# Fitting a minibinder to LIM domain only protein 3

The site on LIM domain only protein 3 posed a problem of mixed chemistry. Oily phenylalanine, methionine and leucine side chains lay among charged groups and loops with exposed backbone. A binder had to cover the oily surface while offering partners to any polar groups it cut off from water.

Target sequence: MQKQEKSFGIQMLSVQPDTKPKGCAGCNRKIKDRYLLKALDKYWHEDCLKCACCDCRLGEVGSTLYTKANLILCRRDYLRLFGVTGNCAACSKLIPAFEMVMRAKDNVYHLDCFACQLCNQRFCVGDKFFLKNNMILCQTDYEEGLMKEGYAPQVR

The starting minibinder had 65 residues, arranged as an N-terminal loop followed by two helices.

Starting sequence: PKKAIPDADVLDRLKRYIKYFEEFLKNYDKYSERQRKAAKILLKYFKEELKKQEKIYKEFLKENQ

All structures and outcomes here were predicted by computation, and none was measured in an assay. In each round, a script made one or more substitutions in the best binder so far, called the incumbent.

## The binder's chain ends

Round 1 tried Lys3Gly + Phe60Trp + Leu61Ile. Binder Lys3 had rested against target Gly126, Phe60 against target Leu111 and Val125, and Leu61 against that same valine. The variant was expected to surpass the starting design in binding, and it became the incumbent. Trp60 kept the old partners and reached target Met102, Ile61 stayed on the valine, and Gly3 only grazed the target. The larger indole ring plausibly covered more hydrophobic surface, although no substitution was tested separately.

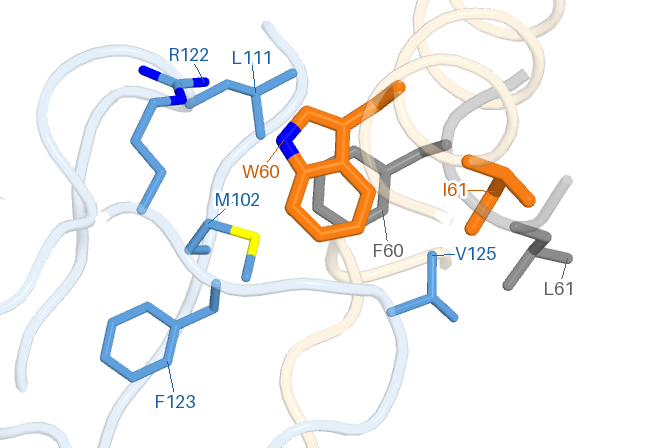
Phe60Trp + Leu61Ile near target Met102, Leu111 and Val125, with old side chains gray, new ones orange and target residues blue. The close-ups each come from a single predicted structure, whose polar contacts are dashed; the discussion ignores those that don't recur across predictions.

Round 2 tried Asn64Phe, where the asparagine's backbone had hydrogen-bonded to that of target Val125. The variant was predicted to bind about as tightly as the incumbent and was not kept. Phe64 preserved the bond and added packing against target Arg122 and Cys124, which apparently mattered little so near the chain end.

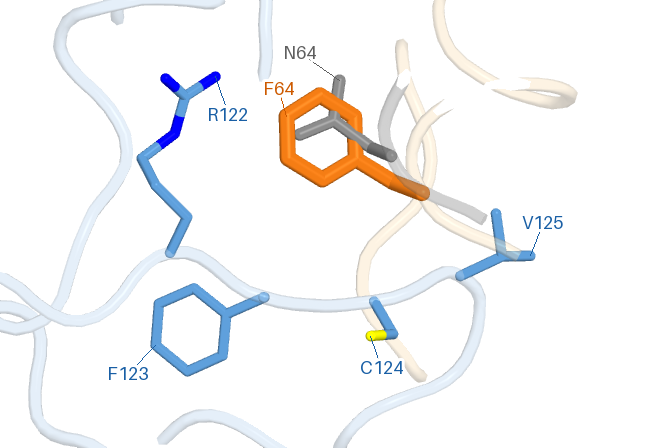
Asn64Phe beside target Arg122, Cys124 and Val125.

## The first helix and its leading loop

In round 3, Tyr17Ala replaced a ring that had touched target Leu81 and Phe98 and hydrogen-bonded to the backbone of target Arg80. The modelled hold remained about as it was, and the incumbent stayed. Ala17 had no lasting contact, suggesting that the tyrosine had contributed little on balance.

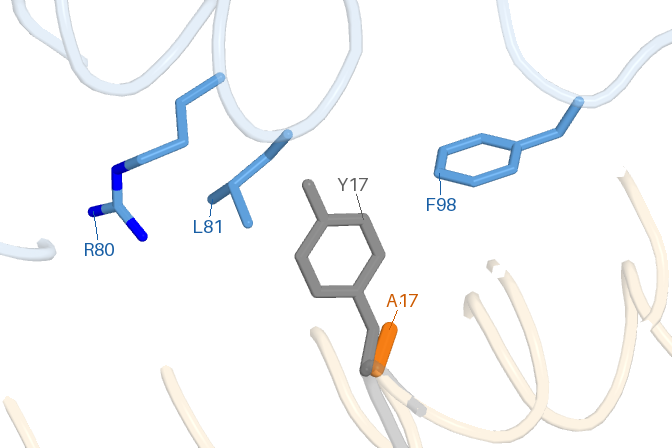
Tyr17Ala with target Arg80, Leu81 and Phe98.

Round 4 introduced Ala4Met. The alanine had sat against target Phe123 while its backbone hydrogen-bonded to those of target Gly126 and Asp127. The computed effect on binding was unfavorable. Met4 reached more aromatic surface, including target Phe114 and Phe129, but the backbone bonds disappeared. The longer side chain probably pushed the loop out of position.

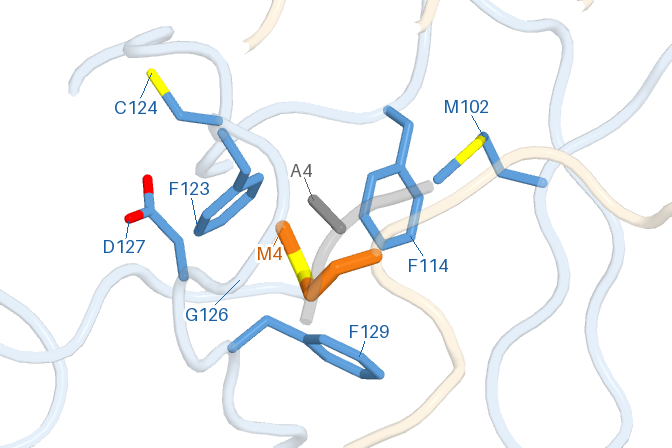
Ala4Met among target Phe114, Phe123, Gly126, Asp127 and Phe129.

Round 5 made Leu14Tyr, at a leucine that had leaned on target Phe98. Swapped into the incumbent, it greatly impaired predicted binding. Tyr14 still met that ring, but binder Arg13 and Tyr17 lost touch with it. A bulkier, more polar residue may have disrupted their shared packing.

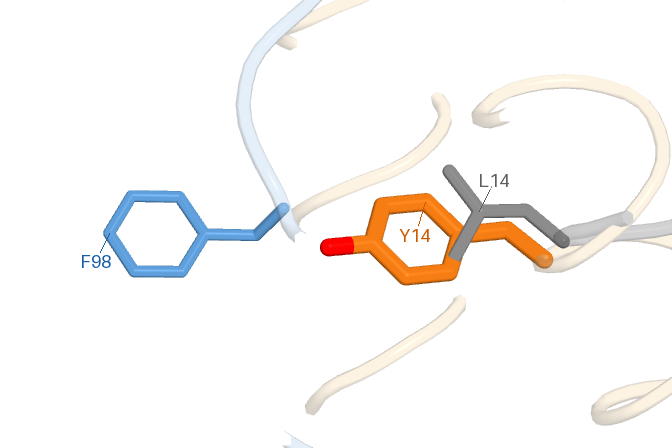
Leu14Tyr beside target Phe98.

Round 6 combined Ala4Leu + Leu14Phe + Gln35Ala. Ala4 and Leu14 had the contacts just described, while Gln35 had touched target Asp55 and hydrogen-bonded to the backbone of target Cys53. Binding was expected to fall far short of the incumbent's. Leu4 lost the bond to target Gly126, Ala35 had no stable partner, and Phe14 met target Phe98 while its neighbors again lost that contact. Phenylalanine lacks tyrosine's hydroxyl, so the repeat hinted at a problem of shape, though any of these substitutions could have contributed.

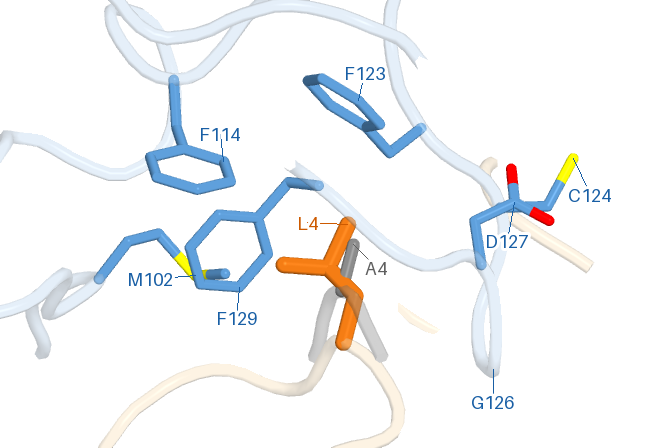
Ala4Leu among target Met102, Phe114, Phe123 and Phe129.

Round 7 tested Tyr17Trp + Gln35Leu + Trp60Leu. Tyr17 and Gln35 had bonded to target backbone, and Trp60 had covered target Met102, Leu111 and Val125. The variant was predicted to bind less tightly than the incumbent. Trp17 bonded to the backbone of target Leu81 instead, Leu35 touched target Cys53 without a hydrogen bond, and Leu60 no longer reached target Met102. The cost could not be assigned to one position.

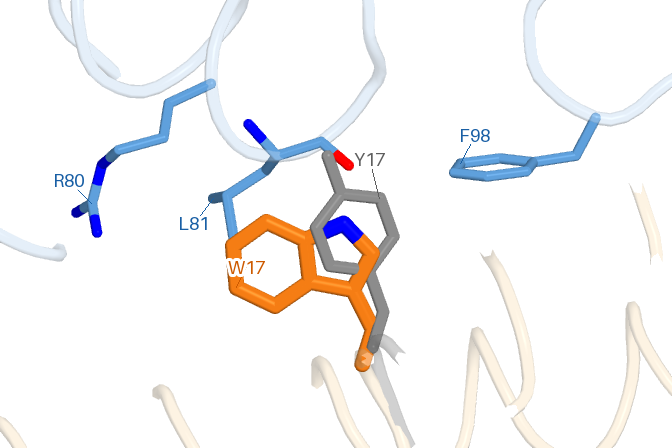
Tyr17Trp with target Arg80, Leu81 and Phe98.

## Around target Met100 and Asp55

Round 8 brought Pro6Glu + Arg34Glu + Ile56Val. Pro6 had nestled against target Met100, Met102 and Leu111, a patch that Ile56 only brushed. Arg34 had touched target Lys50 and Ala52 and formed a salt bridge with target Asp55. The modelled hold became far looser. The binder could not be placed reliably, so its new contacts were unknown. Putting one carboxylate against an oily patch and another near an aspartate was a plausible cause.

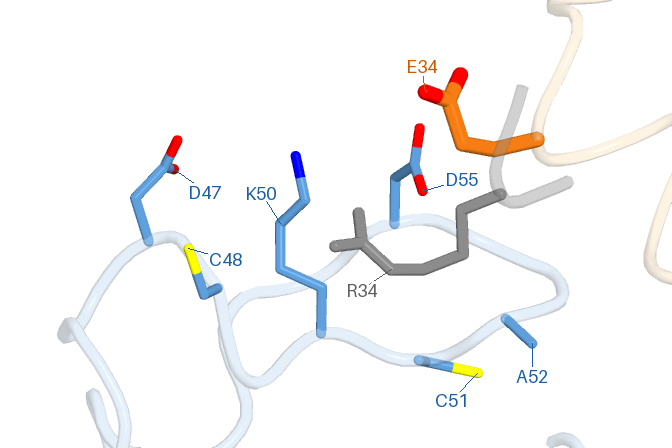
Arg34Glu with target Lys50, Ala52 and Asp55.

Round 9 tried Ala4Glu + Val10Ile + Leu11Phe. Ala4 had paired with target backbone, Val10 had touched target Phe98 and Met100, and Leu11 had shared that methionine. The prediction for binding was unfavorable. Ile10 and Phe11 kept their partners, with Ile10 adding target Glu99, but Glu4 lost its backbone bonds and scarcely met the target. A charge may have suited that aromatic neighborhood poorly, though its effect was not isolated.

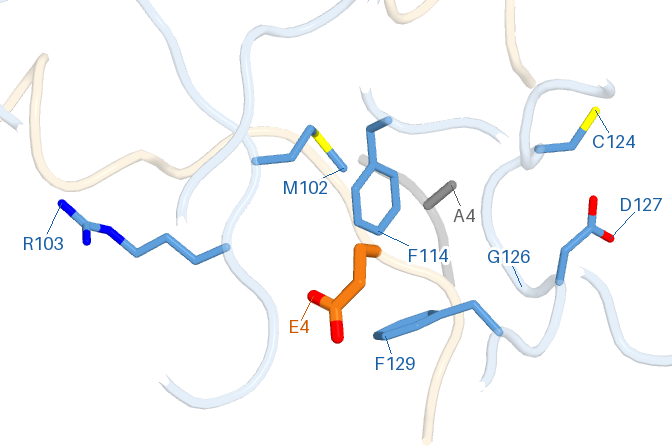
Ala4Glu near target Met102, Arg103, Gly126 and Asp127.

In round 10, Gln53Tyr replaced a glutamine that had lain against target Phe98 and Glu99 and hydrogen-bonded to the backbone of target Met100. The swap impaired predicted binding. Tyr53 touched all of these residues but lacked the hydrogen bond, for which ring packing was apparently a poor replacement.

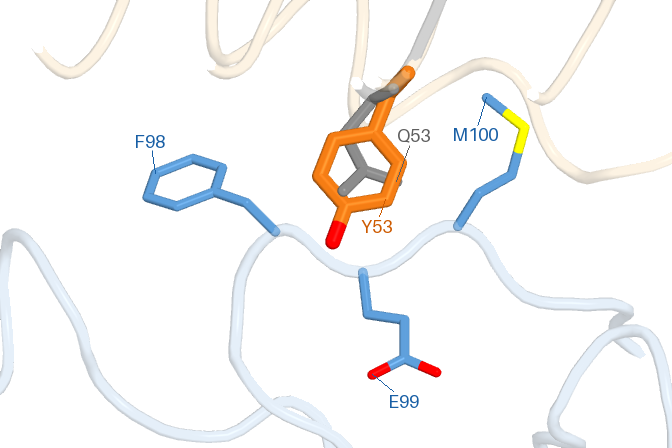
Gln53Tyr against target Phe98, Glu99 and Met100.

Round 11 joined Arg13Phe + Arg34Glu + Gln53Met, at residues that had engaged target Phe98, Asp55 and Met100, respectively. The variant was expected to fall well short of the incumbent in binding. Phe13 moved to target Arg80, Glu34 made no persistent contact, and Met53 packed without the hydrogen bond. Binder Ser32 also lost its bond to target Asp55, consistent with charge repulsion as one of several possible causes.

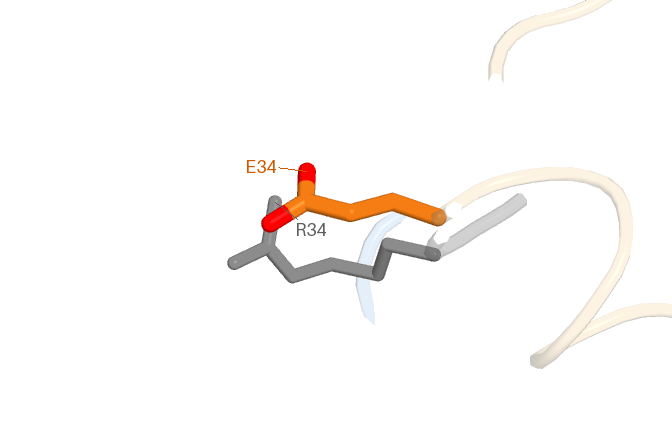
Arg34Glu with the old binder laid onto the new pose, where no target residue was close enough to draw.

Round 12 tested Pro6Ile + Arg13Tyr + Gln35Ile. Pro6 had occupied the target's methionine patch, Arg13 had touched target Phe98, and Gln35 had bonded to target Cys53. The variant was predicted to bind far less tightly than the incumbent. No dependable arrangement of the complex emerged, so contacts could not explain the result.

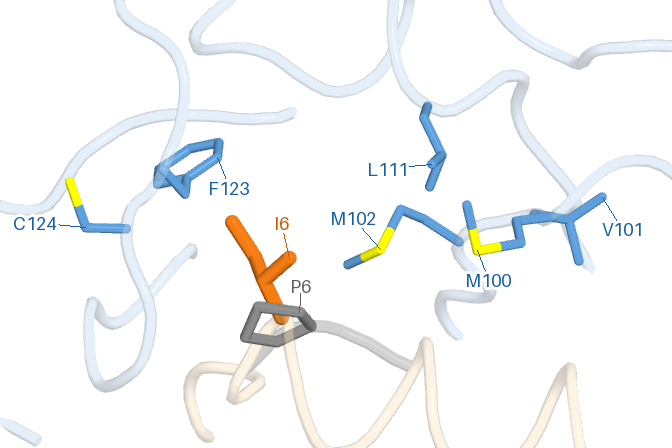
Pro6Ile with target Met100, Met102 and Leu111.

Round 13 made Val10Leu + Arg34Ala + Gln53Arg. Val10 had lain on target Phe98 and Met100, Arg34 had paired with target Asp55, and Gln53 had bonded to the methionine's backbone. Together the substitutions left the computed hold looser. Leu10 added target Glu99, Ala34 lost the salt bridge, and Arg53 bonded to the backbone of target Phe98 instead. The altered polar contacts were likely contributors, but their shares were unresolved.

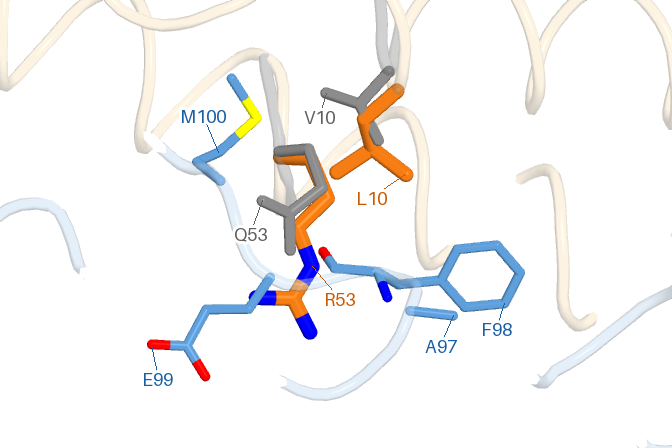
Val10Leu + Gln53Arg around target Phe98, Glu99 and Met100.

## The N-terminal loop

Round 14 tried Ile5Met, at an isoleucine that had only skimmed target Met102. The predicted effect on binding was favorable, and the variant became the incumbent. Met5 lightly brushed target Met102 and Val125, contacts too faint to explain the gain.

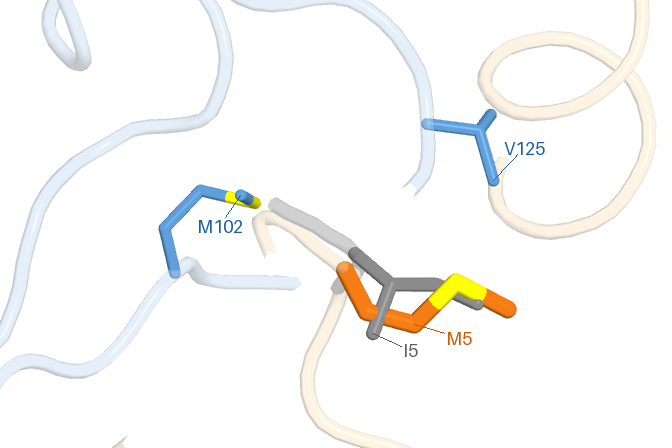
Ile5Met near target Met102 and Val125.

Round 15 introduced Ala4Asn, where alanine had still touched target Phe123 and paired with the target backbone. The substitution weakened predicted binding. Asn4 hydrogen-bonded to the backbone of target Cys124 and Gly126 and touched target Phe129, but the original backbone-to-backbone pairing was gone. As with the other replacements here, extra size seemed to disturb the loop's seating.

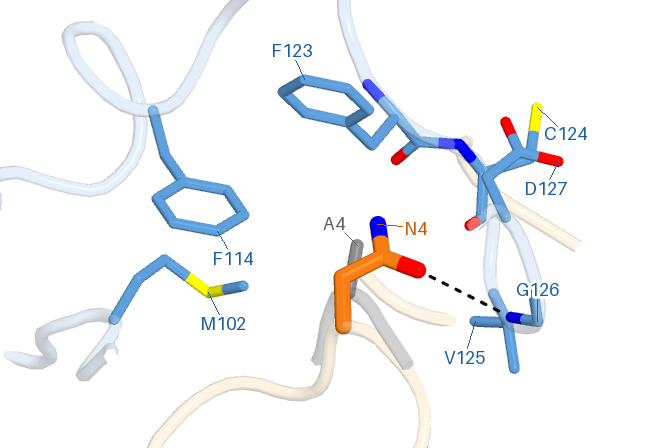
Ala4Asn among target Phe123, Cys124, Gly126 and Asp127.

## Around target Arg80 and Cys53

Round 16 made Tyr17Glu, at the tyrosine that had bonded to the backbone of target Arg80 and touched target Leu81 and Phe98. The variant was expected to surpass the incumbent in binding and took its place. Glu17 kept the packing and formed a salt bridge with target Arg80, while binder Phe21 and Phe24 gained contact with target Cys53. Since alanine here had changed little, the gain probably came from the complementary charge more than from removing the ring.

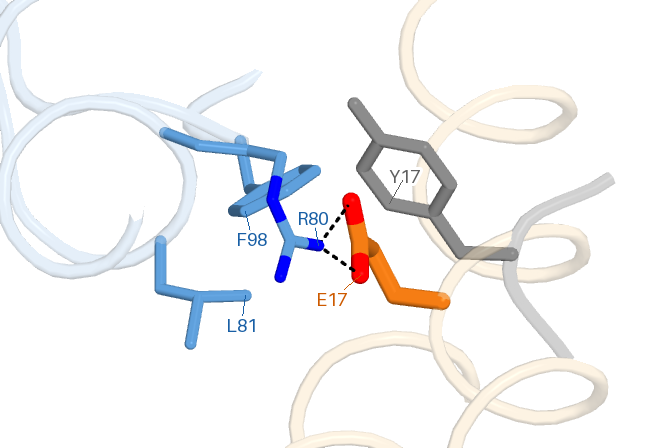
Tyr17Glu with target Arg80, Leu81 and Phe98.

Round 17 tested Gln35Phe. The glutamine had touched target Cys53 and Asp55 and hydrogen-bonded to the cysteine's backbone. Taken alone, this substitution was predicted to make binding less tight. Phe35 lay against target Ala52 and Cys53 without the bond, and binder Glu17 lost its packing. The position appeared to need a polar partner for the target backbone.

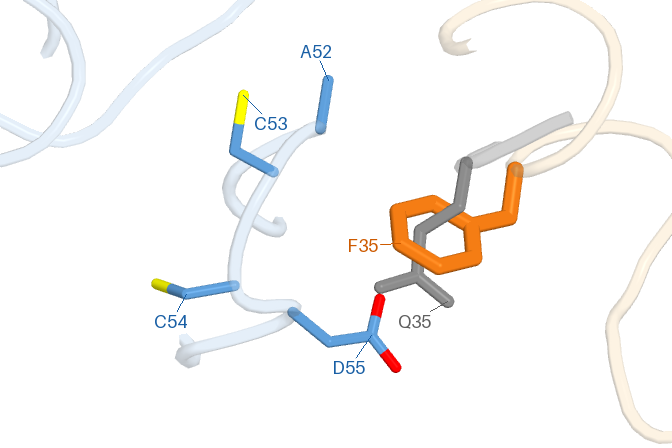
Gln35Phe beside target Ala52, Cys53 and Asp55.

In round 18, Leu42Trp enlarged a residue that had rested on target Leu71 and Phe82. The modelled hold stayed about the same, and the incumbent was retained. Trp42 additionally reached target Cys53, Lys68 and Leu73, but binder Ala38 lost target Leu71 and binder Tyr45 lost target Phe82. The gains and losses may have cancelled.

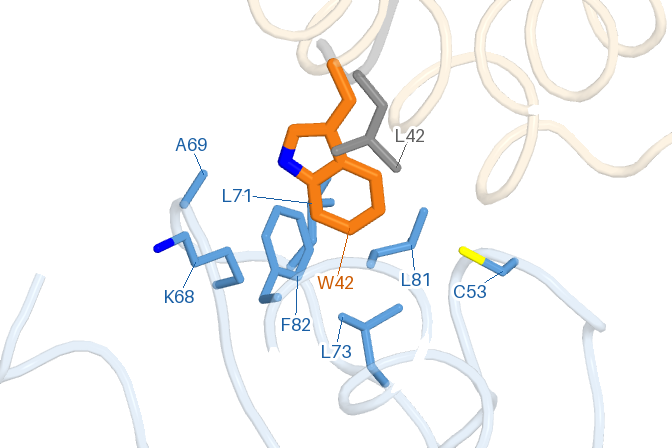
Leu42Trp among target Cys53, Lys68, Leu71, Leu73 and Phe82.

## The whole interface

The best design carried Lys3Gly + Ile5Met + Tyr17Glu + Phe60Trp + Leu61Ile. It was predicted to bind far better than the starting design, with a confidently modelled interface.

Final sequence: PKGAMPDADVLDRLKREIKYFEEFLKNYDKYSERQRKAAKILLKYFKEELKKQEKIYKEWIKENQ

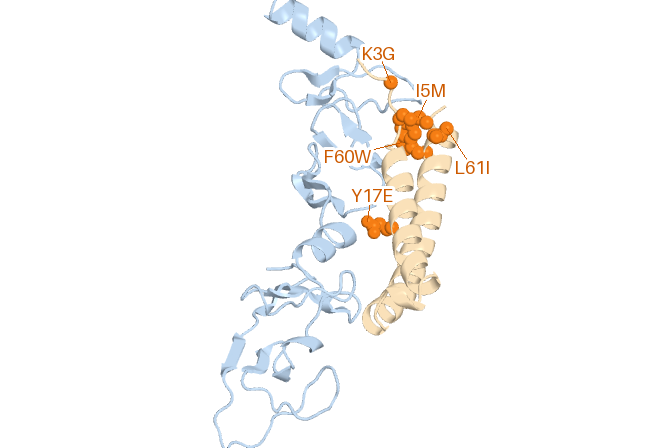
The final complex, with the target pale blue, the binder pale orange and side chains that differ from the start as orange spheres.

The predictions favored a binder whose loop paired with target backbone through positions 2, 4 and 7, with a small alanine at 4. Hydrophobic coverage came from binder Pro6, Val10, Leu14 and Trp60 over target Phe98, Met100, Met102 and Leu111, although positions 6, 10 and 60 were changed only in combinations. Methionine was preferred at binder position 5, for unclear reasons.

Among polar residues, the predictions favored binder glutamines at 35 and 53 to hydrogen-bond with target backbone, glutamate at 17 facing target Arg80 and, less certainly, arginine at 34 facing target Asp55. They argued against larger residues at 4, aromatic rings at 14 and, tentatively, acids at 6 or 34. Added bulk was repeatedly disfavored when it cost an existing hydrogen bond to the target's backbone.